Q: The target is Nuclear receptor 2C2-associated protein, from Theria, with this sequence: MTHSLVCPETVSRVSSVLNRNTRQFGKKHLFDQDEETCWNSDQGPSQWVTLEFPQLIRVSQLQIQFQGGFSSRRGCLEGSQGTQALHKIVDFYPEDNNSLQTFPIPAAEVDRLKVTFEDATDFFGRVVIYHLRVLGEKV

The starting binder is this nanobody: QVQLVESGGGLVQAGGSLRLSCAASGISSSIVLAAWYRQDPGKQRALVARIFSSGYILYDDSVKGRFTISRDNAKNTVHLQMNSLKPEDTAVYYCNADFYDDDNDYWGQGTQVTVSS

Co-folded model of the target and the binder:
């Protein structure tokens, strides 16, 4: 059964937040399911989100909704178990639009994920994301 | 302001035990993830043990079976019981914690553990 895996105990971090205004643009807006709030990164050559889960998961799918004009042409998903180093799971290639896009993930058992967004469509390298959903099963 | 304060470090002979404690103050929310890191001179901090509020625990392989991490929700404290200490365990140990509904992670100032042969 495929379920949303992010929960209140999941610990997340992001690479940057526009003007360090975490209340308005911070990481919690990736997961709050509010259509009006988003994570707004600051400028830079790449942006990322890390997630640490309170149990092993088997991730199978990412869903991401960008704001058009502030998307990423290339994404990279990395993961690991326990104290192991992060390893690449898959590259994915979003389209520059406002739709909720779905990316299938080769099955991987992990307790930590890192999603890296590169080649931003914004000239200054900002990304704006309304939803980041991690789907799969608890192990 | 949020503070993490480590205690329980010191000098101990090889084979001995120490119990490190980390107390959080200045925050009303509960710990979601707490950890102990160690730092050797000239190196980056390395994870020793971590515990989620769910009870999911991870240990570095070098300390499994000798160290035990635990938490006390009522006191917002985290402990590291260090048994069968070896000279190689000598380092500065840091408490690290993440809290519910807080965007920051927090670090203590460190406590020295010295294990003599």

Where do the two meet?

A: Numbering each chain sequentially, the nanobody's CDR2 loop lies over target E52, F53, P54 and D111. CDR1 meets target E9 and V11, while CDR3 reaches the target's basic R13 and K27. All structures and outcomes here are computational predictions about the interface, not measurements. Each candidate is compared with the template, the best design so far.

Q: What about the swap Y56->R in CDR2? The tyrosine rests against target P54, Q55 and D111 and hydrogen-bonds to D111.

A: It is expected to hurt badly, and no reliable placement of the binder emerges. Arginine could in principle pair with D111, but probably cannot replace the ring's fit against proline.

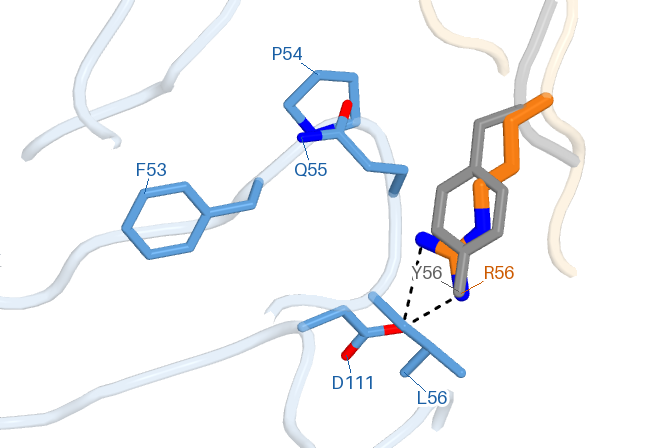
Y56->R, with the old side chain gray, the new one orange, and target F53, P54, Q55, L56 and D111 blue. Throughout, dashed lines are the polar contacts of just the one model drawn; the discussion ignores those that don't recur across predictions.

Q: And S54->G, Y56->F and Y59->F together? Binder S54 hydrogen-bonds to target P54's backbone, Y56 bonds to target D111, and Y59 grazes target T83.

A: The predicted effect is neutral, so the template stays. Both hydrogen bonds disappear, as does binder D105's packing against target R13, but F56 still covers P54, Q55 and D111. This suggests the ring matters more than its hydroxyl.

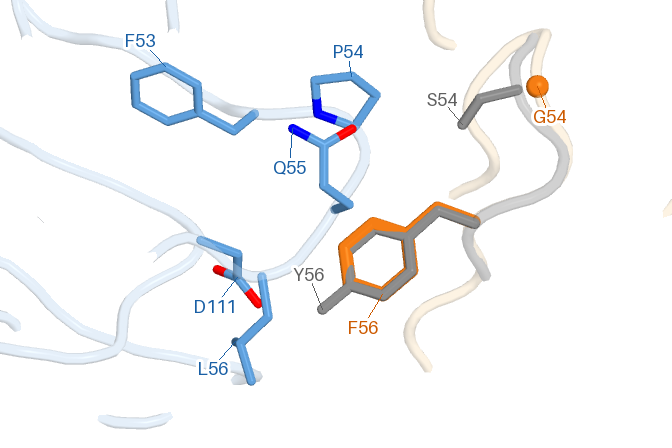
Y56->F and S54->G near target P54, Q55 and D111.

Q: How about F52->A, Y56->F and D103->L? Binder F52 sits against target E52, F53 and P54, Y56 covers the adjoining patch, and D103 in CDR3 touches target K27 and hydrogen-bonds to T22.

A: This candidate underperforms severely in silico, and its position on the target is uncertain. Losing the F52 ring is a plausible cause, though the swaps cannot be separated.

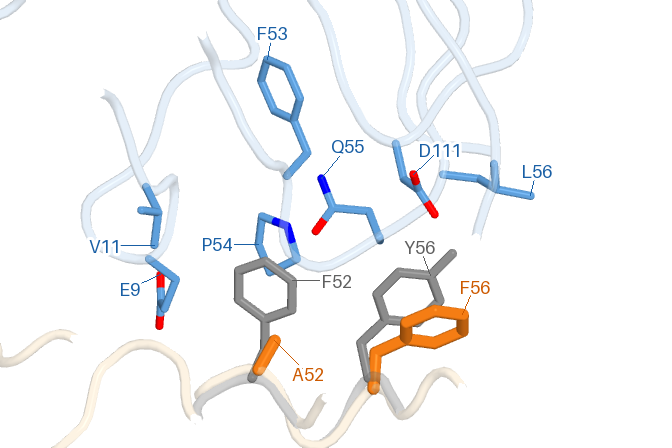
Y56->F and F52->A, laid onto the template's pose, near target F53, P54 and D111.

Q: What does S54->T do alone, given the serine's bond to target P54's backbone?

A: It is computed to be favorable and joins the template. Threonine trades that bond for packing against target E9 and P54, so its extra methyl group may fill space that serine leaves open.

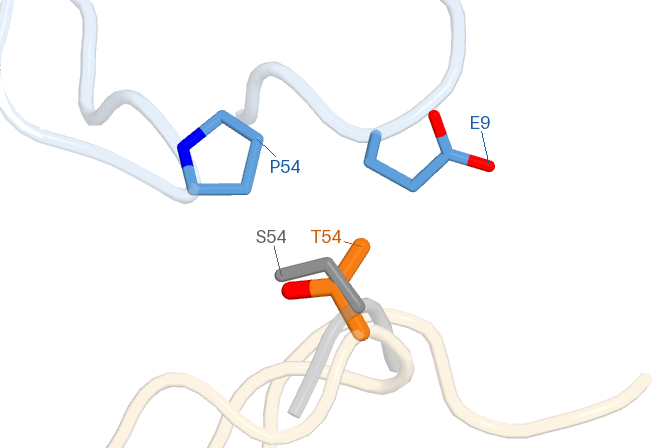
S54->T beside target E9 and P54.

Q: Suppose Y56->S, L58->Y and D103->L are combined? Y56 lies on the target's P54 patch, L58 touches target G82, and D103 meets target T22 and K27.

A: The predicted effect is strongly negative, with no dependable arrangement of the complex. Removing the aromatic ring at 56 may again be responsible, but the other swaps could contribute.

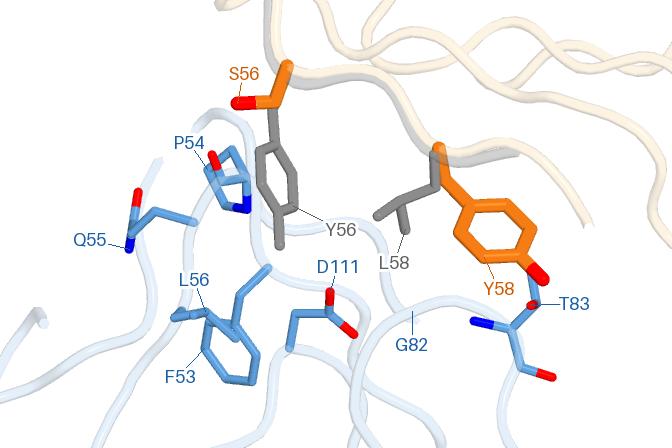
Y56->S and L58->Y, laid onto the template's pose, near target P54, G82, T83 and D111.

Q: In CDR3, Y100 leans on target E9 and hydrogen-bonds to it. What follows from Y100->F?

A: Little changes in silico, and tyrosine stays. Phenylalanine keeps the packing without the bond, suggesting that the hydroxyl adds little.

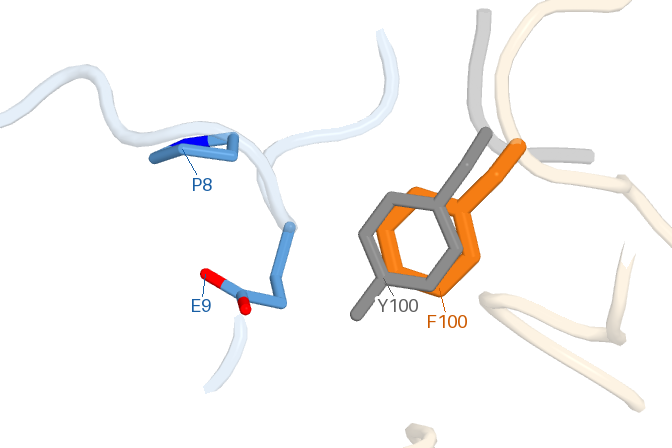
Y100->F beside target P8 and E9.

Q: And F52->Y, where the binder's ring contacts target E52, F53 and P54?

A: That swap is expected to hurt. Tyrosine gains a hydrogen bond to F53's backbone but loses contact with E52, and binder R50 loses its salt bridge to target D111. Accommodating the hydroxyl seems to disturb more than the new bond repays.

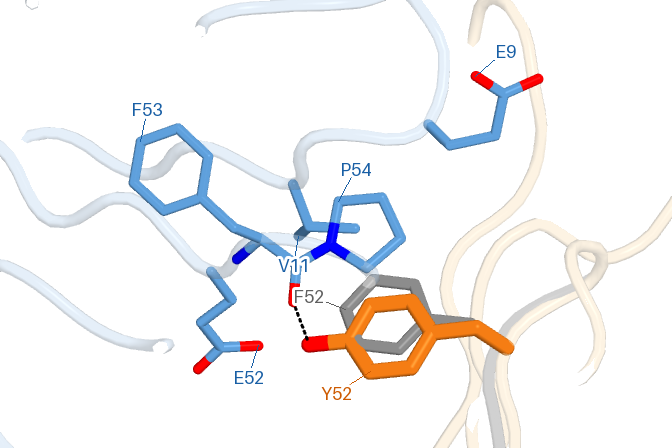
F52->Y with target E52, F53 and P54.

Q: Binder D98 touches target V11 and forms a salt bridge with R13. How does D98->R fare?

A: It is computed to be unfavorable. Arginine still reaches V11, but puts a positive charge near target R13 and K27, probably turning attraction into repulsion.

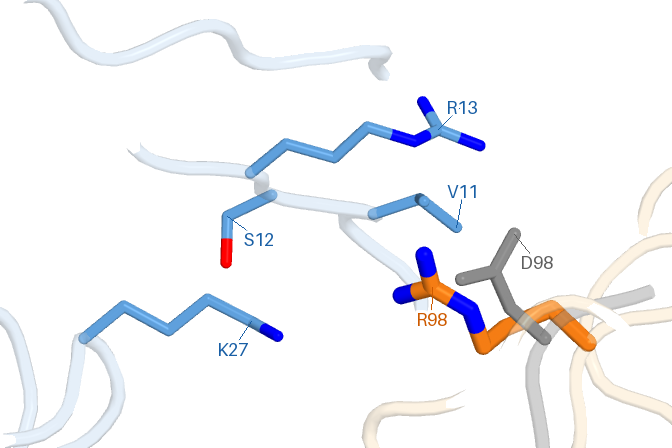
D98->R with target V11, S12, R13 and K27.

Q: What about L58->N, at the CDR2 leucine resting on target G82?

A: It outperforms the template in silico and is carried forward. Asparagine touches the same glycine, so the contacts do not explain the gain. Perhaps a smaller, polar side chain suits this target loop better.

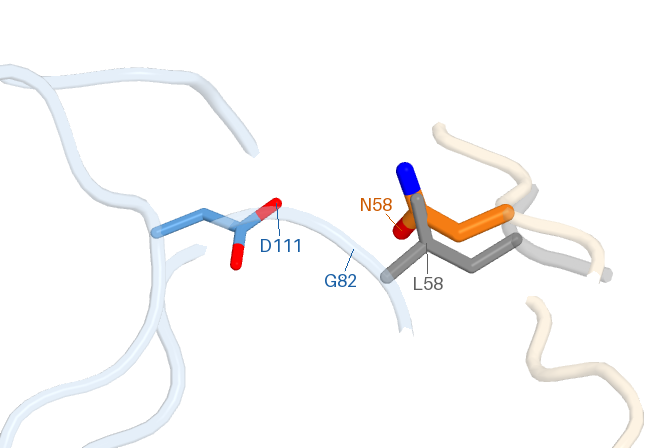
L58->N near target G82 and D111.

Q: Neighbouring Y59 only brushes target T83. What happens with Y59->R?

A: The swap is computed to be neutral and is not kept. Arginine also just skims T83, probably too loosely for its charge to matter.

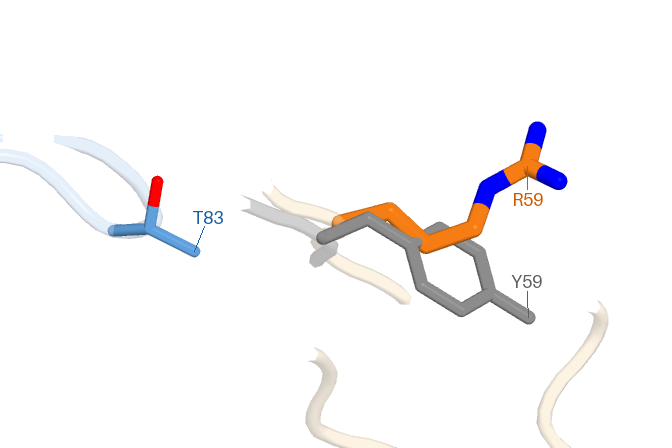
Y59->R beside target T83.

Q: And Y59->F alone, at that same light contact?

A: No real change is expected, so the template stands. Phenylalanine stays at the fringe of target T83, where the hydroxyl appears dispensable.

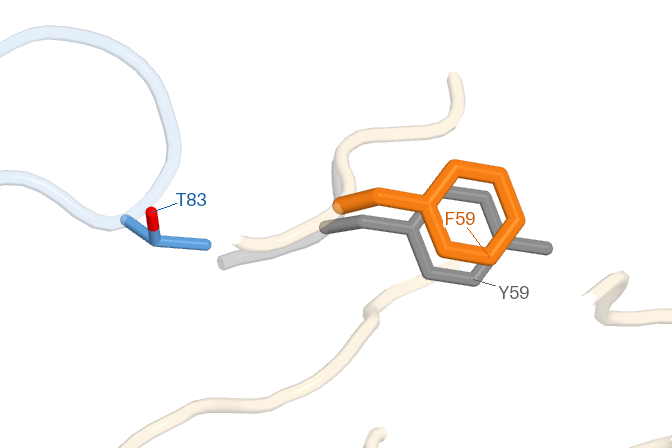
Y59->F beside target T83.

Q: What if F52->R replaces the binder's ring against target E52, F53 and P54?

A: It is computed to be highly unfavorable. Arginine bonds to F53's backbone and still touches P54, but no longer packs against E52 or F53. Binder T54 and D103 each gain a contact, apparently too little to offset the lost aromatic fit.

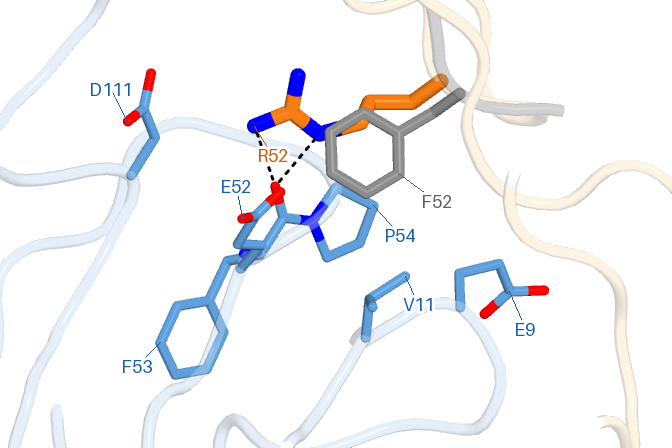
F52->R with target E52, F53, P54 and D111.

Q: How do L33->V, D103->G and D105->W do together? L33 in CDR1 touches target V11 and E52. D103 touches target T22 and bonds through its own backbone to K27, while D105 forms a salt bridge with target R13.

A: The predicted effect is negative. Valine keeps only V11, glycine scarcely reaches T22 and K27, and tryptophan lies against target R13 and V14 without the charge pairing. Any of these losses could contribute.

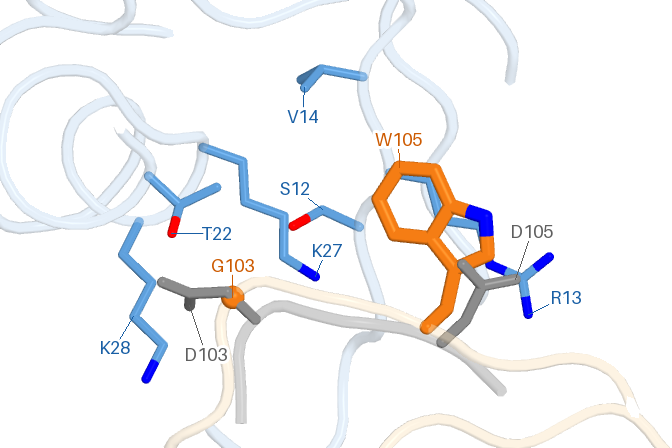
D105->W and D103->G near target R13, V14, T22 and K27.

Q: And Y59->T, D103->E and D105->F? Y59 skims target T83, D103 meets target T22 and K27, and D105 pairs with target R13.

A: Together they are expected to help, and this candidate becomes the template. E103 lies along target T22, G26, K27 and K28, hydrogen-bonding to the backbones of both lysines. F105 rests against R13, and T59 remains marginal. Glutamate's longer reach is a plausible explanation, but no swap is isolated.

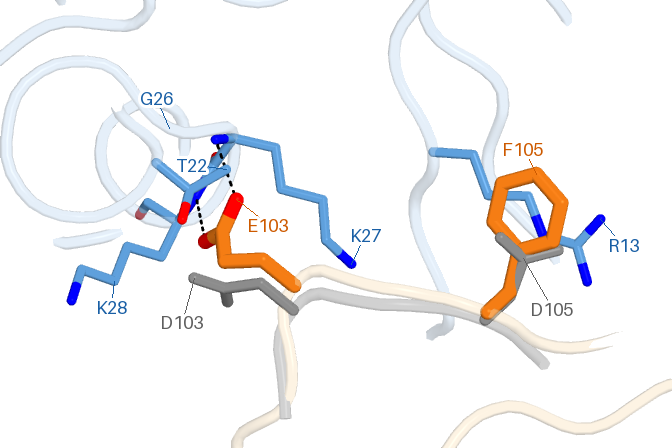
D103->E and D105->F with target R13, T22, G26, K27 and K28.

Q: What does F52->K do to the binder's contact with target E52, F53 and P54?

A: It underperforms by a wide margin in silico. Lysine bonds to F53's backbone but retains none of the ring's packing, and binder V32, T54 and Y56 each lose a contact. The phenylalanine may help seat the residues around it.

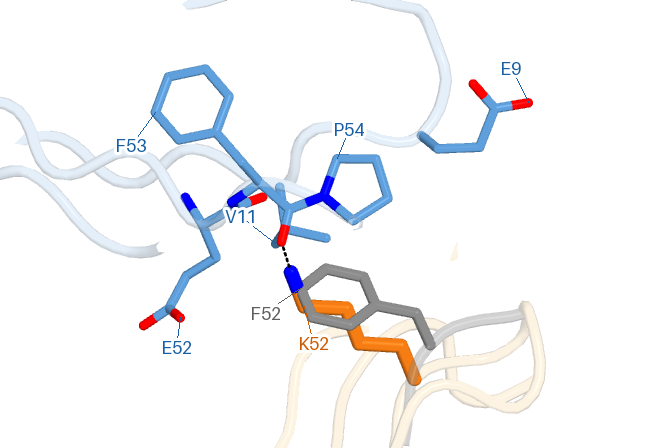
F52->K with target E9, V11, E52, F53 and P54.

Q: How about S30->G and V32->Q in CDR1, with T59->Y? S30 has no consistent partner, V32 touches target E9 and V11, and T59 grazes target T83.

A: The candidate comes out about level in silico, leaving the template unchanged. Glutamine keeps V11 and bonds to target P8's backbone, and binder F52 picks up V11. However, binder positions 32 and 100 both lose packing against E9, so gains and losses may cancel.

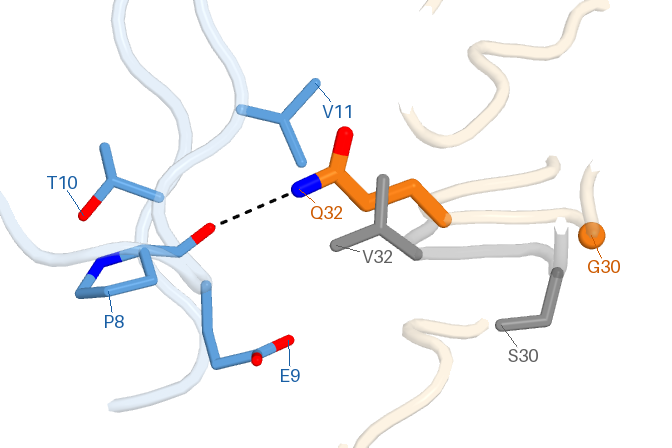
V32->Q and S30->G near target P8, E9, T10 and V11.

Q: Which design is best overall?

A: The one carrying S54->T, L58->N, Y59->T, D103->E and D105->F. It far outperforms the starting nanobody in silico, and its interface is predicted with confidence.

Its sequence is: QVQLVESGGGLVQAGGSLRLSCAASGISSSIVLAAWYRQDPGKQRALVARIFSTGYINTDDSVKGRFTISRDNAKNTVHLQMNSLKPEDTAVYYCNADFYDDENFYWGQGTQVTVSS

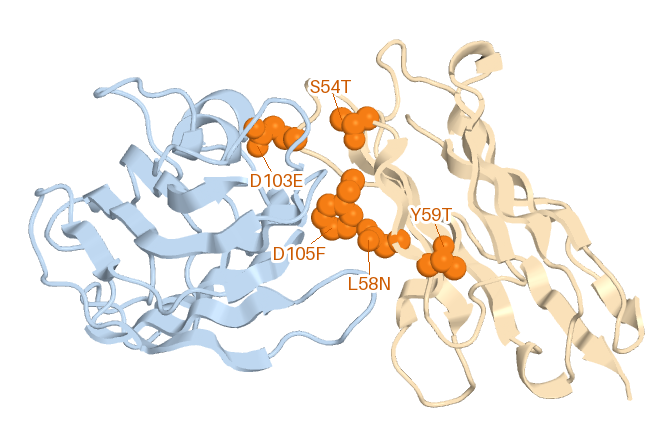
The whole final complex, with the target pale blue, the binder pale orange and side chains that differ from the start as orange spheres.

Q: What does this target want from a binder?

A: The predictions favor two aromatic rings around target P54. At binder position 52, phenylalanine is preferred even over tyrosine, while 56 appears to accept either ring. Nearby, they favor threonine over serine at 54 and asparagine over leucine at 58.

In the best model, binder R50 pairs with target E52 and D111, and binder D98 with target R13. Binder V32 and L33 cover target V11, and an aromatic ring at 100 meets target E9. Glutamate at 103, reaching the target backbone at K27 and K28, and phenylalanine at 105, against R13, are favored as part of a combination. Binder position 59 seems broadly tolerant.

The predictions argue against positive charges at binder positions 52, 56 and 98, and probably against small side chains in place of the rings at 52 and 56. At 52 especially, they favor keeping the packing over gaining a hydrogen bond.